The target is antirestriction protein ArdA from Leuconostoc, possibly a single domain of it.

Target sequence: MIKFSEIKIFVGAVNVPSLGQWFTLPVSPNRVTQVLTEKGAIGSGTGNEEIIISDYEAPFKIDPYESIVKLNNMVESAKRAVENGVDEQTLADLYSHG

Starting antibody Fv, with VH and VL each numbered sequentially: VH: DVQLQESGPSLVKPSQTLSLTCSVTGDSVTSSFWSWIRKFPGNRLEYMGYVSSEGSTYYNPSLKSRISITRDTSKNQYYLDLNSVTTEDTATYYCANNNPGYWGQGTLVTVSA VL: DIVLTQSPATLSVTPGNSVSLSCRASQSVDMFLHWYQQKSHESPRLLIKFISIRVSGIPSRFSGSGSGTDFTLSINSVETEDFGMYFCQQLLNTPTTFGGGTKLEIK

Folding the sequences together gives this model.
């Protein structure tokens, strides 16, 4: 099982989803925007302002249009709870059904 | 099925060390977090601390340096030592697993001169 | 430390009626809120984990709801075996903490 401390998402441009980068969660949405702008994937002159999560390594399903802020919060809360003895597989199952 | 059972003295004199044993069956003491919790007269619960699956410990700051939680993996047991007790340490002491919440039956320890 | 405030301290109910028990956290505990029942001379028993998930063997008249800081344990059609103490617990922050409890008693 992939641990909550090891979750990664691949974020790319909506019209060219493979043009992007892997990020380990938690990650600042501003950092994601900055990186994709520097790659020429999004921003002025590209014709694309939208991002998509086109791949991931996680113990639960991630929606391609899921909020990075929400994912960051989920990951941080899960890591804290696991440190308090909450079973990691139980959390993964809960997040998968949610 | 995980089962926990507390054992130790029911009466301790002030200034002595309270020492309790938790015997765990149905799971390994190395597979989860194992806690001590106490219930005071008046139904107030206090989380005292844990020993983790890797053997690291956490202690509630309210107990500071008075508390020690240790384990013996060969006996599948873990222990509470609470130093320098006073009558305010009179409580029912439980061993517990925090996830899910499996608790022992509890043992009343009275601190009295 | 996260403080859990349970209200009311005592709740008197006639069997067959429904009740709600409140637990309020001093800061968000996300979904890491559990409910325990403790009857006289017994150990605490886990009823509901993660706000709303009934533990196997717990009757369907027990349900949990809420989010973040405000949580409710509901008992529909209280039965005589339901009388006793109820505690909430948070497991998000160390130290894990408990509420002060609600005593459910016969009216």
């Amino acid at each position: 099982m992939i641990k909550f401390s090891e979750i990664k998402i691949f974020v790319g441009a909506v019209n060219v989803p493979s043009l992007g980068q892997w990020f380990t969660l938690p990650v600042s949405p501003n950092r994601v925007t900055q990186v994709l702008t520097e790659k020429g994937a999004i921003g002025s002159g590209t014709g694309n302002e939208e991002i998509i999560i086109s791949d991931y390594e996680a113990p639960f399903k991630i929606d391609p249009y899921e909020s990075i802020v929400k994912l960051n919060n989920m990951v941080e809360s899960a890591k804290r709870a696991v440190e308090n003895g909450v079973d990691e597989q139980t959390l993964a199952d809960l997040y998968s059904h949610g | 099925d995980v089962q926990l059972q507390e054992s130790g003295p029911s009466l301790v004199k002030p200034s002595q060390t309270l020492s309790l044993t938790c015997s765990v069956t149905g799971d390994s003491v190395t597979s989860s977090f194992w806690s001590w919790i106490r219930k005071f007269p008046g139904n107030r619960l206090e989380y005292m601390g844990y020993v983790s699956s890797e053997g690291s410990t956490y202690y509630n700051p309210s107990l500071k340096s008075r508390i020690s939680i240790t384990r013996d993996t060969s006996k599948n047991q873990y222990y509470l030592d609470l130093n320098s007790v006073t009558t305010e340490d009179t409580a029912t002491y439980y061993c517990a697993n925090n996830n899910p919440g499996y608790w022992g039956q509890g043992t009343l320890v009275t601190v009295s001169a | 430390d996260i403080v859990l405030t349970q209200s009311p301290a005592t709740l008197s109910v006639t069997p067959g009626n429904s009740v709600s028990l409140s637990c309020r956290a001093s800061q968000s505990v996300d979904m890491f809120l559990h409910w325990y029942q403790q009857k006289s001379h017994e150990s605490p028993r886990l009823l509901i984990k993660f706000i709303s998930i009934r533990v196997s063997g717990i009757p369907s008249r027990f349900s949990g709801s809420g989010s973040g800081t405000d949580f409710t344990l509901s008992i529909n059609s209280v039965e005589t075996e339901d009388f006793g103490m109820y505690f909430c617990q948070q497991l998000l922050n160390t130290p894990t903490t408990f509420g002060g409890g609600t005593k459910l008693e016969i009216k």

All structures, and the effect of every sequence change, are computed rather than measured.

The first variant is VL F50S/I53M/L91I. VL F50 rests on target V86, T90 and L94, and VL I53 on target L94. VL L91 touches target V86 and hydrogen-bonds through its backbone to N84. This variant is predicted to bind far more weakly than the starting design, which remains the incumbent. No reliable pose emerges. Lost nonpolar contact may contribute, but the changes cannot be judged separately.

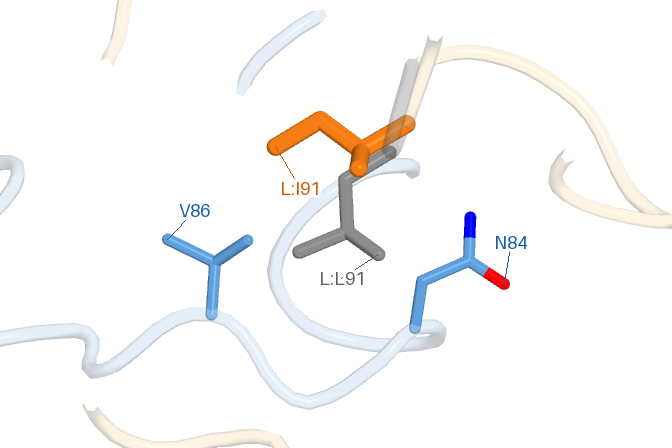
VL L91I laid onto the earlier pose near target N84 and V86, with the old side chain gray, the new one orange and target residues blue. The close-ups each come from a single predicted structure, whose polar contacts are dashed; some don't hold up in repeat predictions, and the text doesn't count them.

Next comes VL D30N/L91Y/L92F. VL D30 hydrogen-bonds to target S77, while the two leucines touch target V86, S77 and R80 and make backbone hydrogen bonds to N84. In the model, the combination appears to impair binding severely. It yields no trustworthy pose, perhaps because two adjacent aromatic rings crowd the site.

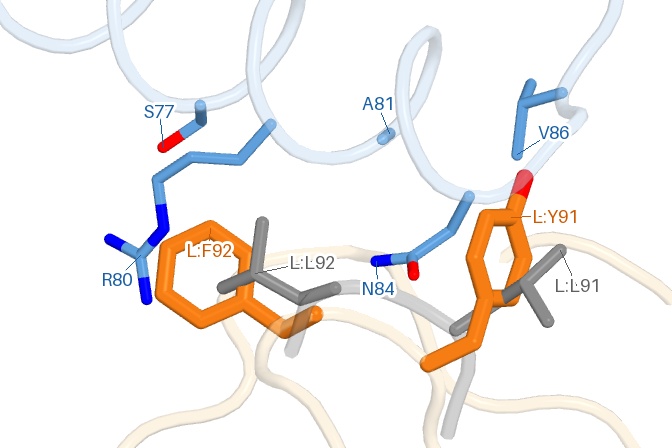
VL L91Y/L92F laid onto the earlier pose near target S77, R80, N84 and V86.

VL T94K replaces a CDR-L3 threonine that hydrogen-bonds to target N84. What follows is a predicted gain in binding, and this variant becomes the incumbent. The lysine lies against target E83. A long, positive side chain plausibly suits that acidic neighbor, although no salt bridge is seen at this stage.

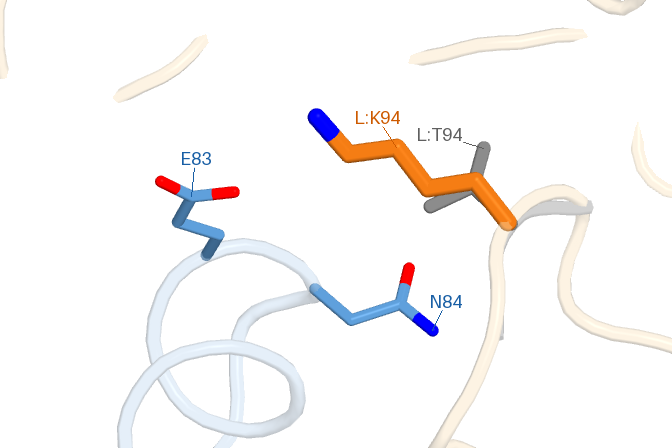
VL T94K with target E83 and N84.

VL F50S, now alone, removes the CDR-L2 ring covering target V86, T90 and L94. Binding is expected to be weaker than the incumbent's. Serine reaches only target L94, and several VH contacts disappear. VL K49 gains polar bonds to target D87 and T90, but these apparently cannot make up for uncovering a nonpolar patch.

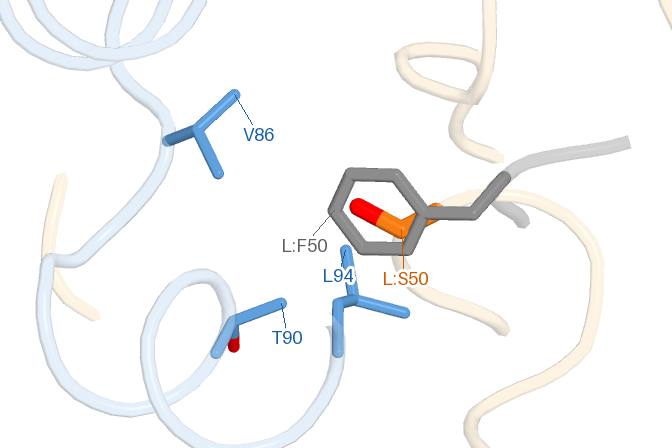
VL F50S with target V86, T90 and L94.

VL L91M alters the CDR-L3 leucine that touches target V86 and bonds to N84. Modeled binding appears essentially unaffected, so leucine stays. Methionine keeps the backbone hydrogen bond but loses the V86 contact. A flexible, nonpolar side chain of similar size seems acceptable here.

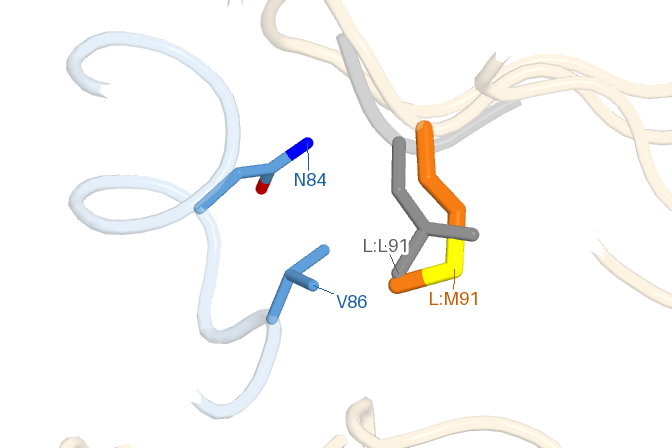
VL L91M with target N84 and V86.

In CDR-L1, VL M31I changes a methionine lying against target L91, L94 and Y95. The predicted result is enhanced binding, and the change joins VL T94K in the incumbent. Isoleucine touches only target Y95, while neighboring VL D30 gains a hydrogen bond and close contact with target S77. The more compact, less flexible side chain may help the loop settle.

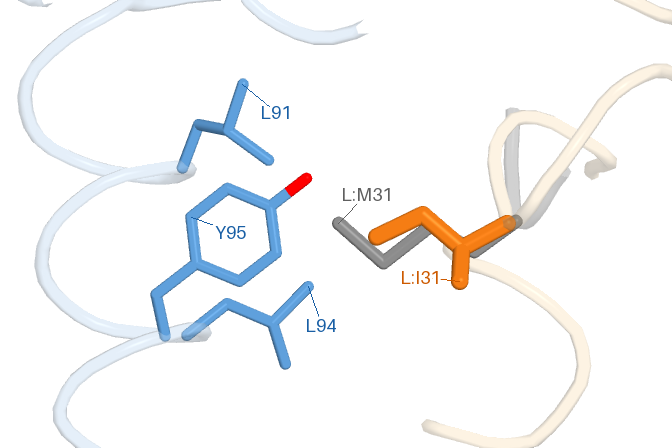
VL M31I with target L91, L94 and Y95.

VL D30E/I31F/N93T changes the residues that meet target S77, Y95 and R80, respectively. This variant is predicted to bind more weakly than the incumbent. Both hydrogen bonds, to S77 and R80, survive, and the new ring reaches target L91 as well as Y95. However, VH F33 and VH N99 lose contacts across target E83, N84 and V86. Bulkier CDR-L1 residues may shift the antibody at the expense of VH.

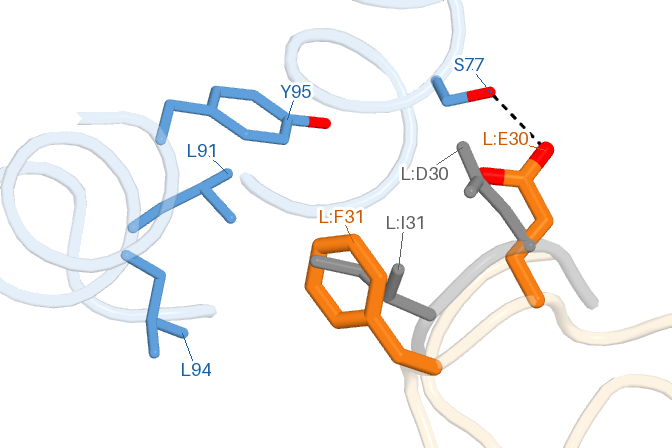
VL D30E/I31F with target S77, L91, L94 and Y95.

VL D30S shortens the aspartate that touches and hydrogen-bonds to target S77. In the model, it appears to impair binding. Serine only grazes S77, and VL I53 loses target L94. Aspartate probably offers a useful reach for accepting a hydrogen bond from the target's hydroxyl.

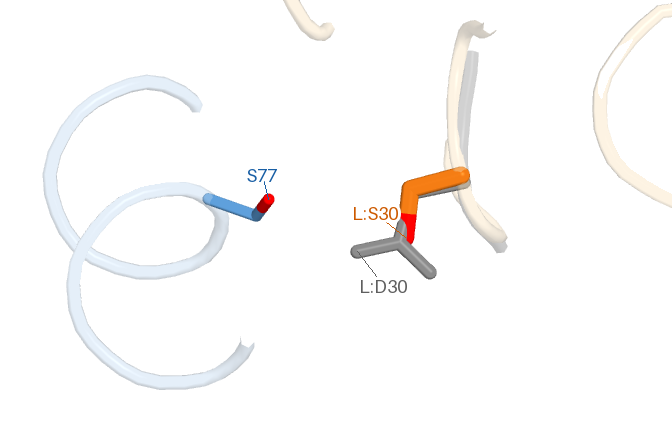
VL D30S with target S77.

VH F33S removes a CDR-H1 ring that lies over target E83, N84 and G85. A large predicted loss of binding follows. Serine makes no lasting contact, even though VL K94 now forms a salt bridge with target E83. The broad ring likely covers this turn of the target in a way a small polar group cannot.

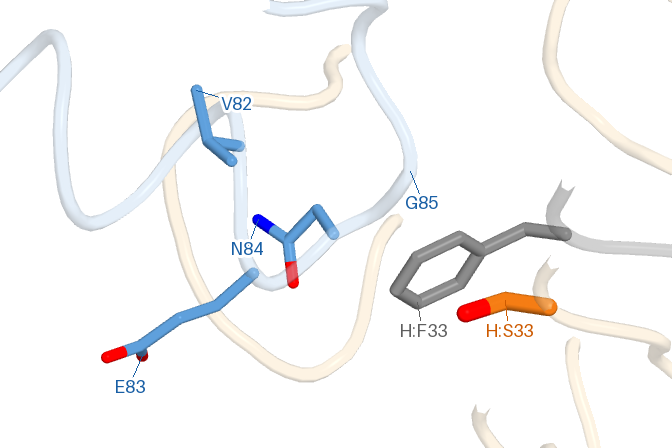
VH F33S with target V82, E83, N84 and G85.

VL F32P replaces the CDR-L1 ring seated against target S77, A81 and L91. Far weaker binding than the incumbent's is expected. The model finds no convincing pose. Proline both removes the ring and constrains the backbone, and either could be responsible.

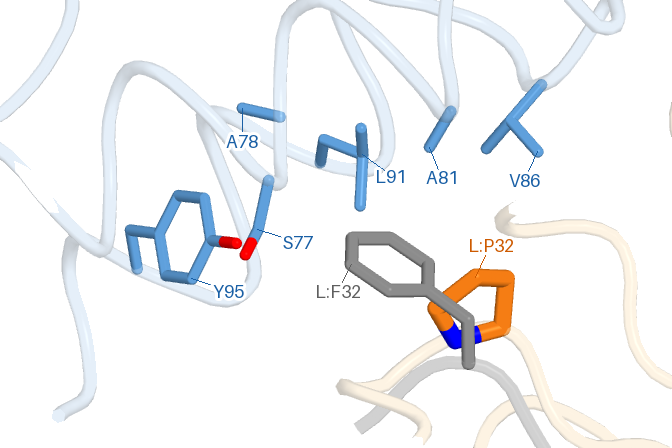
VL F32P with target S77, A81, L91 and nearby residues.

VL F32D puts an acid in place of that same ring on target S77, A81 and L91. This too appears to impair modeled binding severely, again with no reliable pose. Burying a charge here would be costly, and the two substitutions together suggest that the large nonpolar ring itself matters.

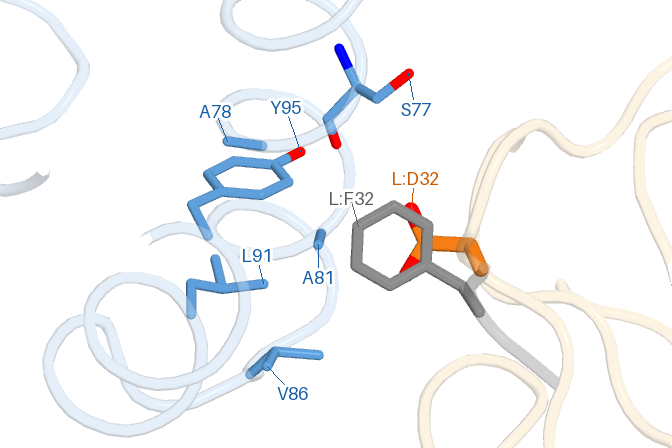
VL F32D with target S77, A81, L91 and nearby residues.

The next variant combines VH N99Q with VL F32L/I53P. VH N99 touches target V86, VL F32 sits on target S77, A81 and L91, and VL I53 meets target L94. The prediction is a steep decline in binding. No dependable pose forms. Leucine may not fill the ring's space, but the other changes prevent a verdict on it.

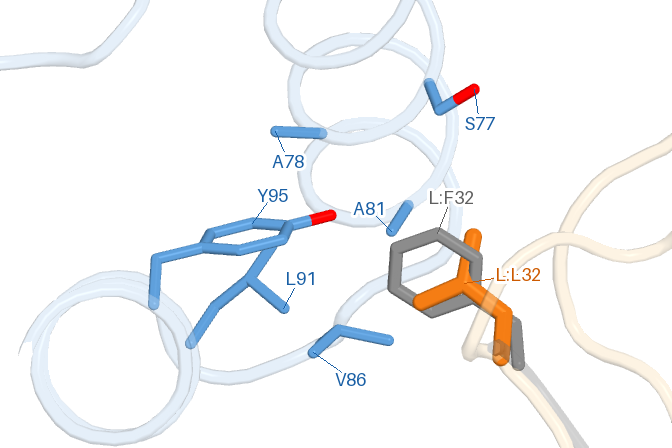
VL F32L with target S77, A81, L91 and nearby residues.

Now VH P100K is paired with VL F50I/V55E. VL F50 rests on target V86 and L94, while the other two residues have no stable target contact. This variant is expected to bind more strongly, and all three changes enter the incumbent. VH K100 forms a salt bridge with target D87, VL I50 adds target L91 to its contacts, and VL E55 stays out of contact. VH N98 and VH N99 gain hydrogen bonds to the backbone of target E83 and V82, as VH F33 largely lets go. Charge pairing and a closer nonpolar fit are both plausible causes, but neither is isolated.

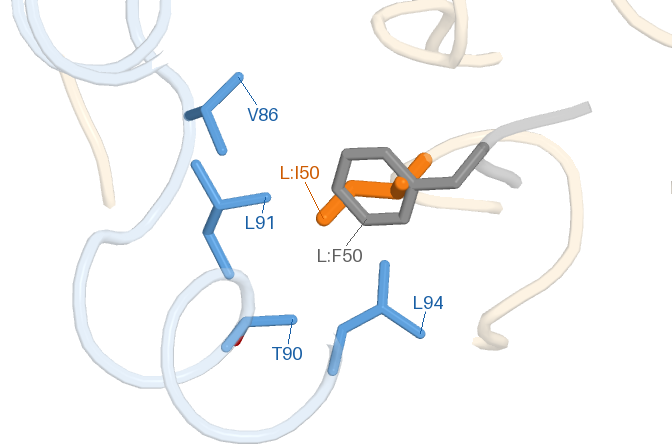
VL F50I with target V86, T90, L91 and L94.

VH N98F comes together with VL F32D/N93K. VH N98 bonds to the backbone of target E83, VL F32 touches target A81 and L91, and the VL N93 backbone bonds to target N84. Modeled binding appears greatly impaired, and no credible pose results. VL F32D was already damaging alone, so we learn little about its companions.

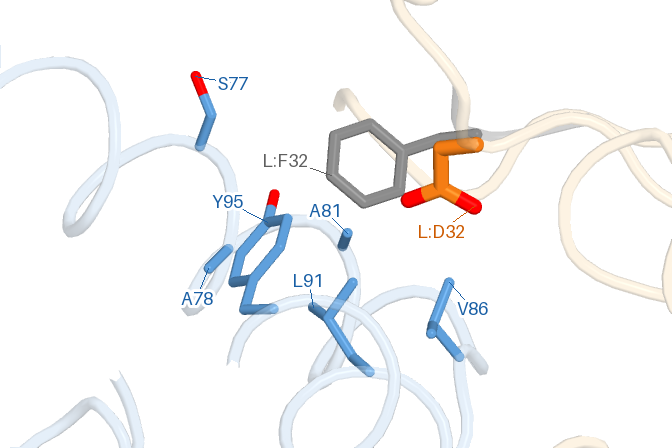
VL F32D laid onto the earlier pose near target S77, A81 and L91.

VH N98T replaces the CDR-H3 asparagine bonded to the backbone of target E83. No net effect on binding is predicted, and asparagine is retained. Threonine merely brushes target N84 and G85, and the VH K100 salt bridge disappears. New contacts from VH F33 to target V82 and E83, and a backbone hydrogen bond from VH N99 to target G85, may compensate.

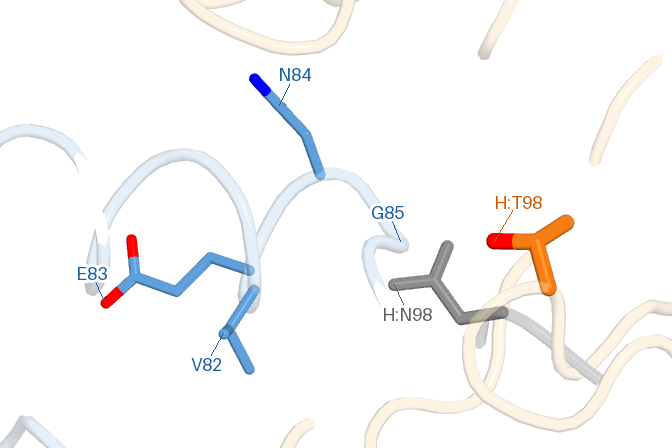
VH N98T with target V82, E83, N84 and G85.

Consider VH N99S/K100P with VL I50F. VH N99 bonds to the backbone of target V82 and V86, VH K100 pairs with target D87, and VL I50 touches target V86, L91 and L94. Weaker binding than the incumbent's is expected. Serine makes only glancing contact, proline has no steady partner, and phenylalanine misses target L91. Two changes reverse parts of the earlier gain, which supports their value, though VH N99S could also explain the decline.

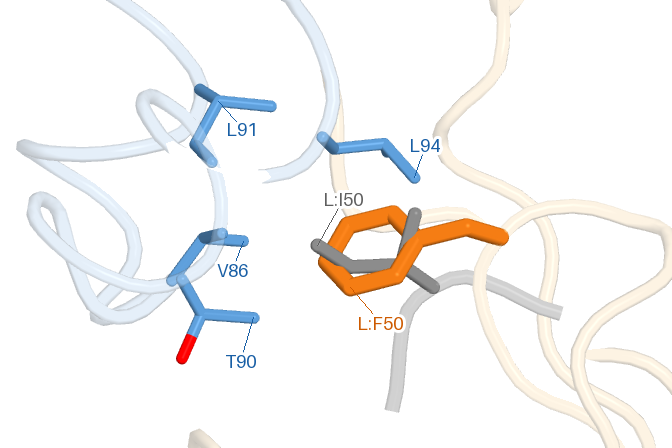
VL I50F with target V86, T90, L91 and L94.

VL L91Q makes polar a side chain now nestled against target N84, G85 and V86. It appears to impair modeled binding sharply. Glutamine keeps the V86 contact and even adds a hydrogen bond to the N84 backbone, but VH N98 and VH N99 lose their bonds to target E83 and V82. Since methionine was tolerated, the likely problem is burying a polar amide.

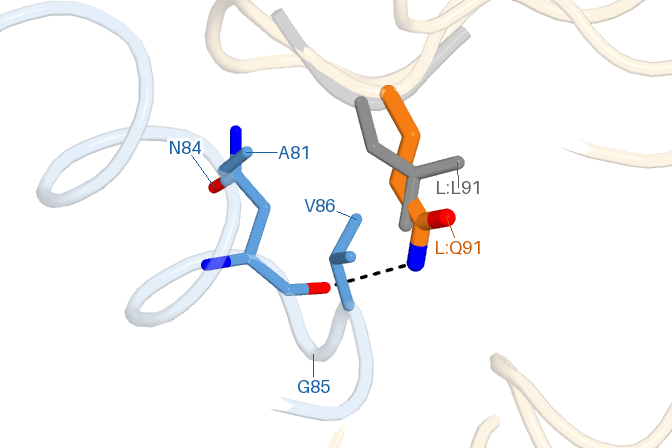
VL L91Q with target A81, N84, G85 and V86.

VH F33Y is combined with VL L91V/K94S. VH F33 now only skims target E83, VL L91 lies against target N84, G85 and V86, and VL K94 touches target R80 and forms a salt bridge with E83. A large drop in predicted binding follows. Tyrosine rests on E83, but valine covers only V86, and serine trades the salt bridge for a hydrogen bond to N84. CDR-H3 also loses its bonds to target V82, V86 and D87. The shorter VL side chains may loosen the whole site.

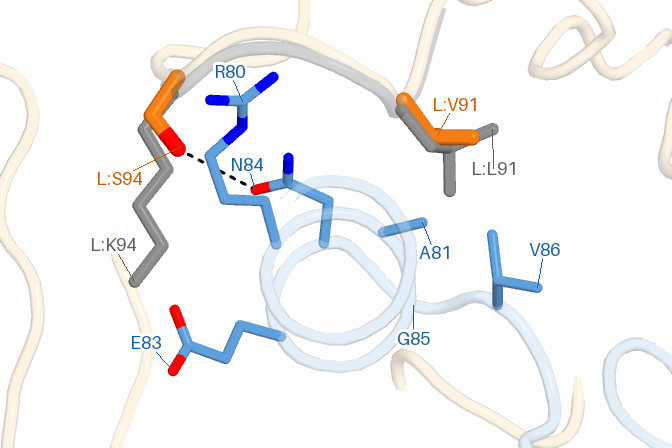
VL L91V/K94S with target R80, E83, N84, G85 and V86.

The best design overall carries VH P100K and VL M31I/F50I/V55E/T94K, and it is predicted to bind far better than the start, with a confidently modeled interface.

Final sequence: VH: DVQLQESGPSLVKPSQTLSLTCSVTGDSVTSSFWSWIRKFPGNRLEYMGYVSSEGSTYYNPSLKSRISITRDTSKNQYYLDLNSVTTEDTATYYCANNNKGYWGQGTLVTVSA VL: DIVLTQSPATLSVTPGNSVSLSCRASQSVDIFLHWYQQKSHESPRLLIKIISIRESGIPSRFSGSGSGTDFTLSINSVETEDFGMYFCQQLLNKPTTFGGGTKLEIK

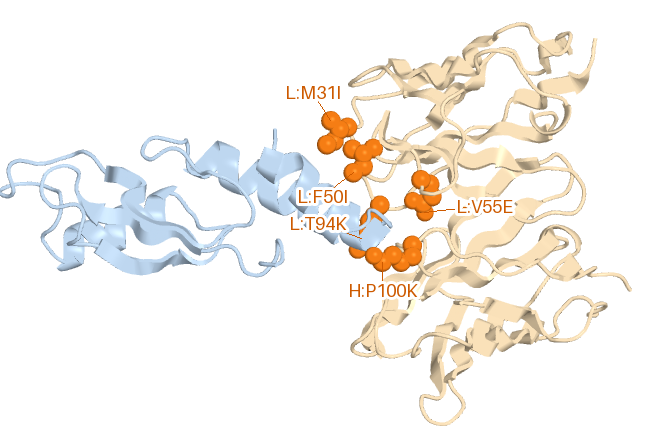
The final complex, with the target pale blue, the binder pale orange and side chains that differ from the start shown as orange spheres.

The predictions favor a binder that covers the nonpolar surface of target A81, V86, L91 and L94. That means phenylalanine at VL 32, a sizable hydrophobic residue such as isoleucine at VL 50, and leucine or methionine at VL 91. Nearby, they favor isoleucine at VL 31, aspartate at VL 30 and a retained ring at VH 33, although the contacts of these three fade in the final model.

Around that core, the target offers backbone hydrogen bonds to VH N98 and VH N99, while target N84 bonds to the CDR-L3 backbone. Its acidic E83 and D87 appear to suit lysines at VL 94 and VH 100, with firmer evidence for the former. The predictions argue against proline or aspartate at VL 32, glutamine at VL 91, and serine at VH 33, VL 30 or VL 50. An added hydrogen bond or salt bridge does not appear to repay the loss of well-fitted nonpolar contact.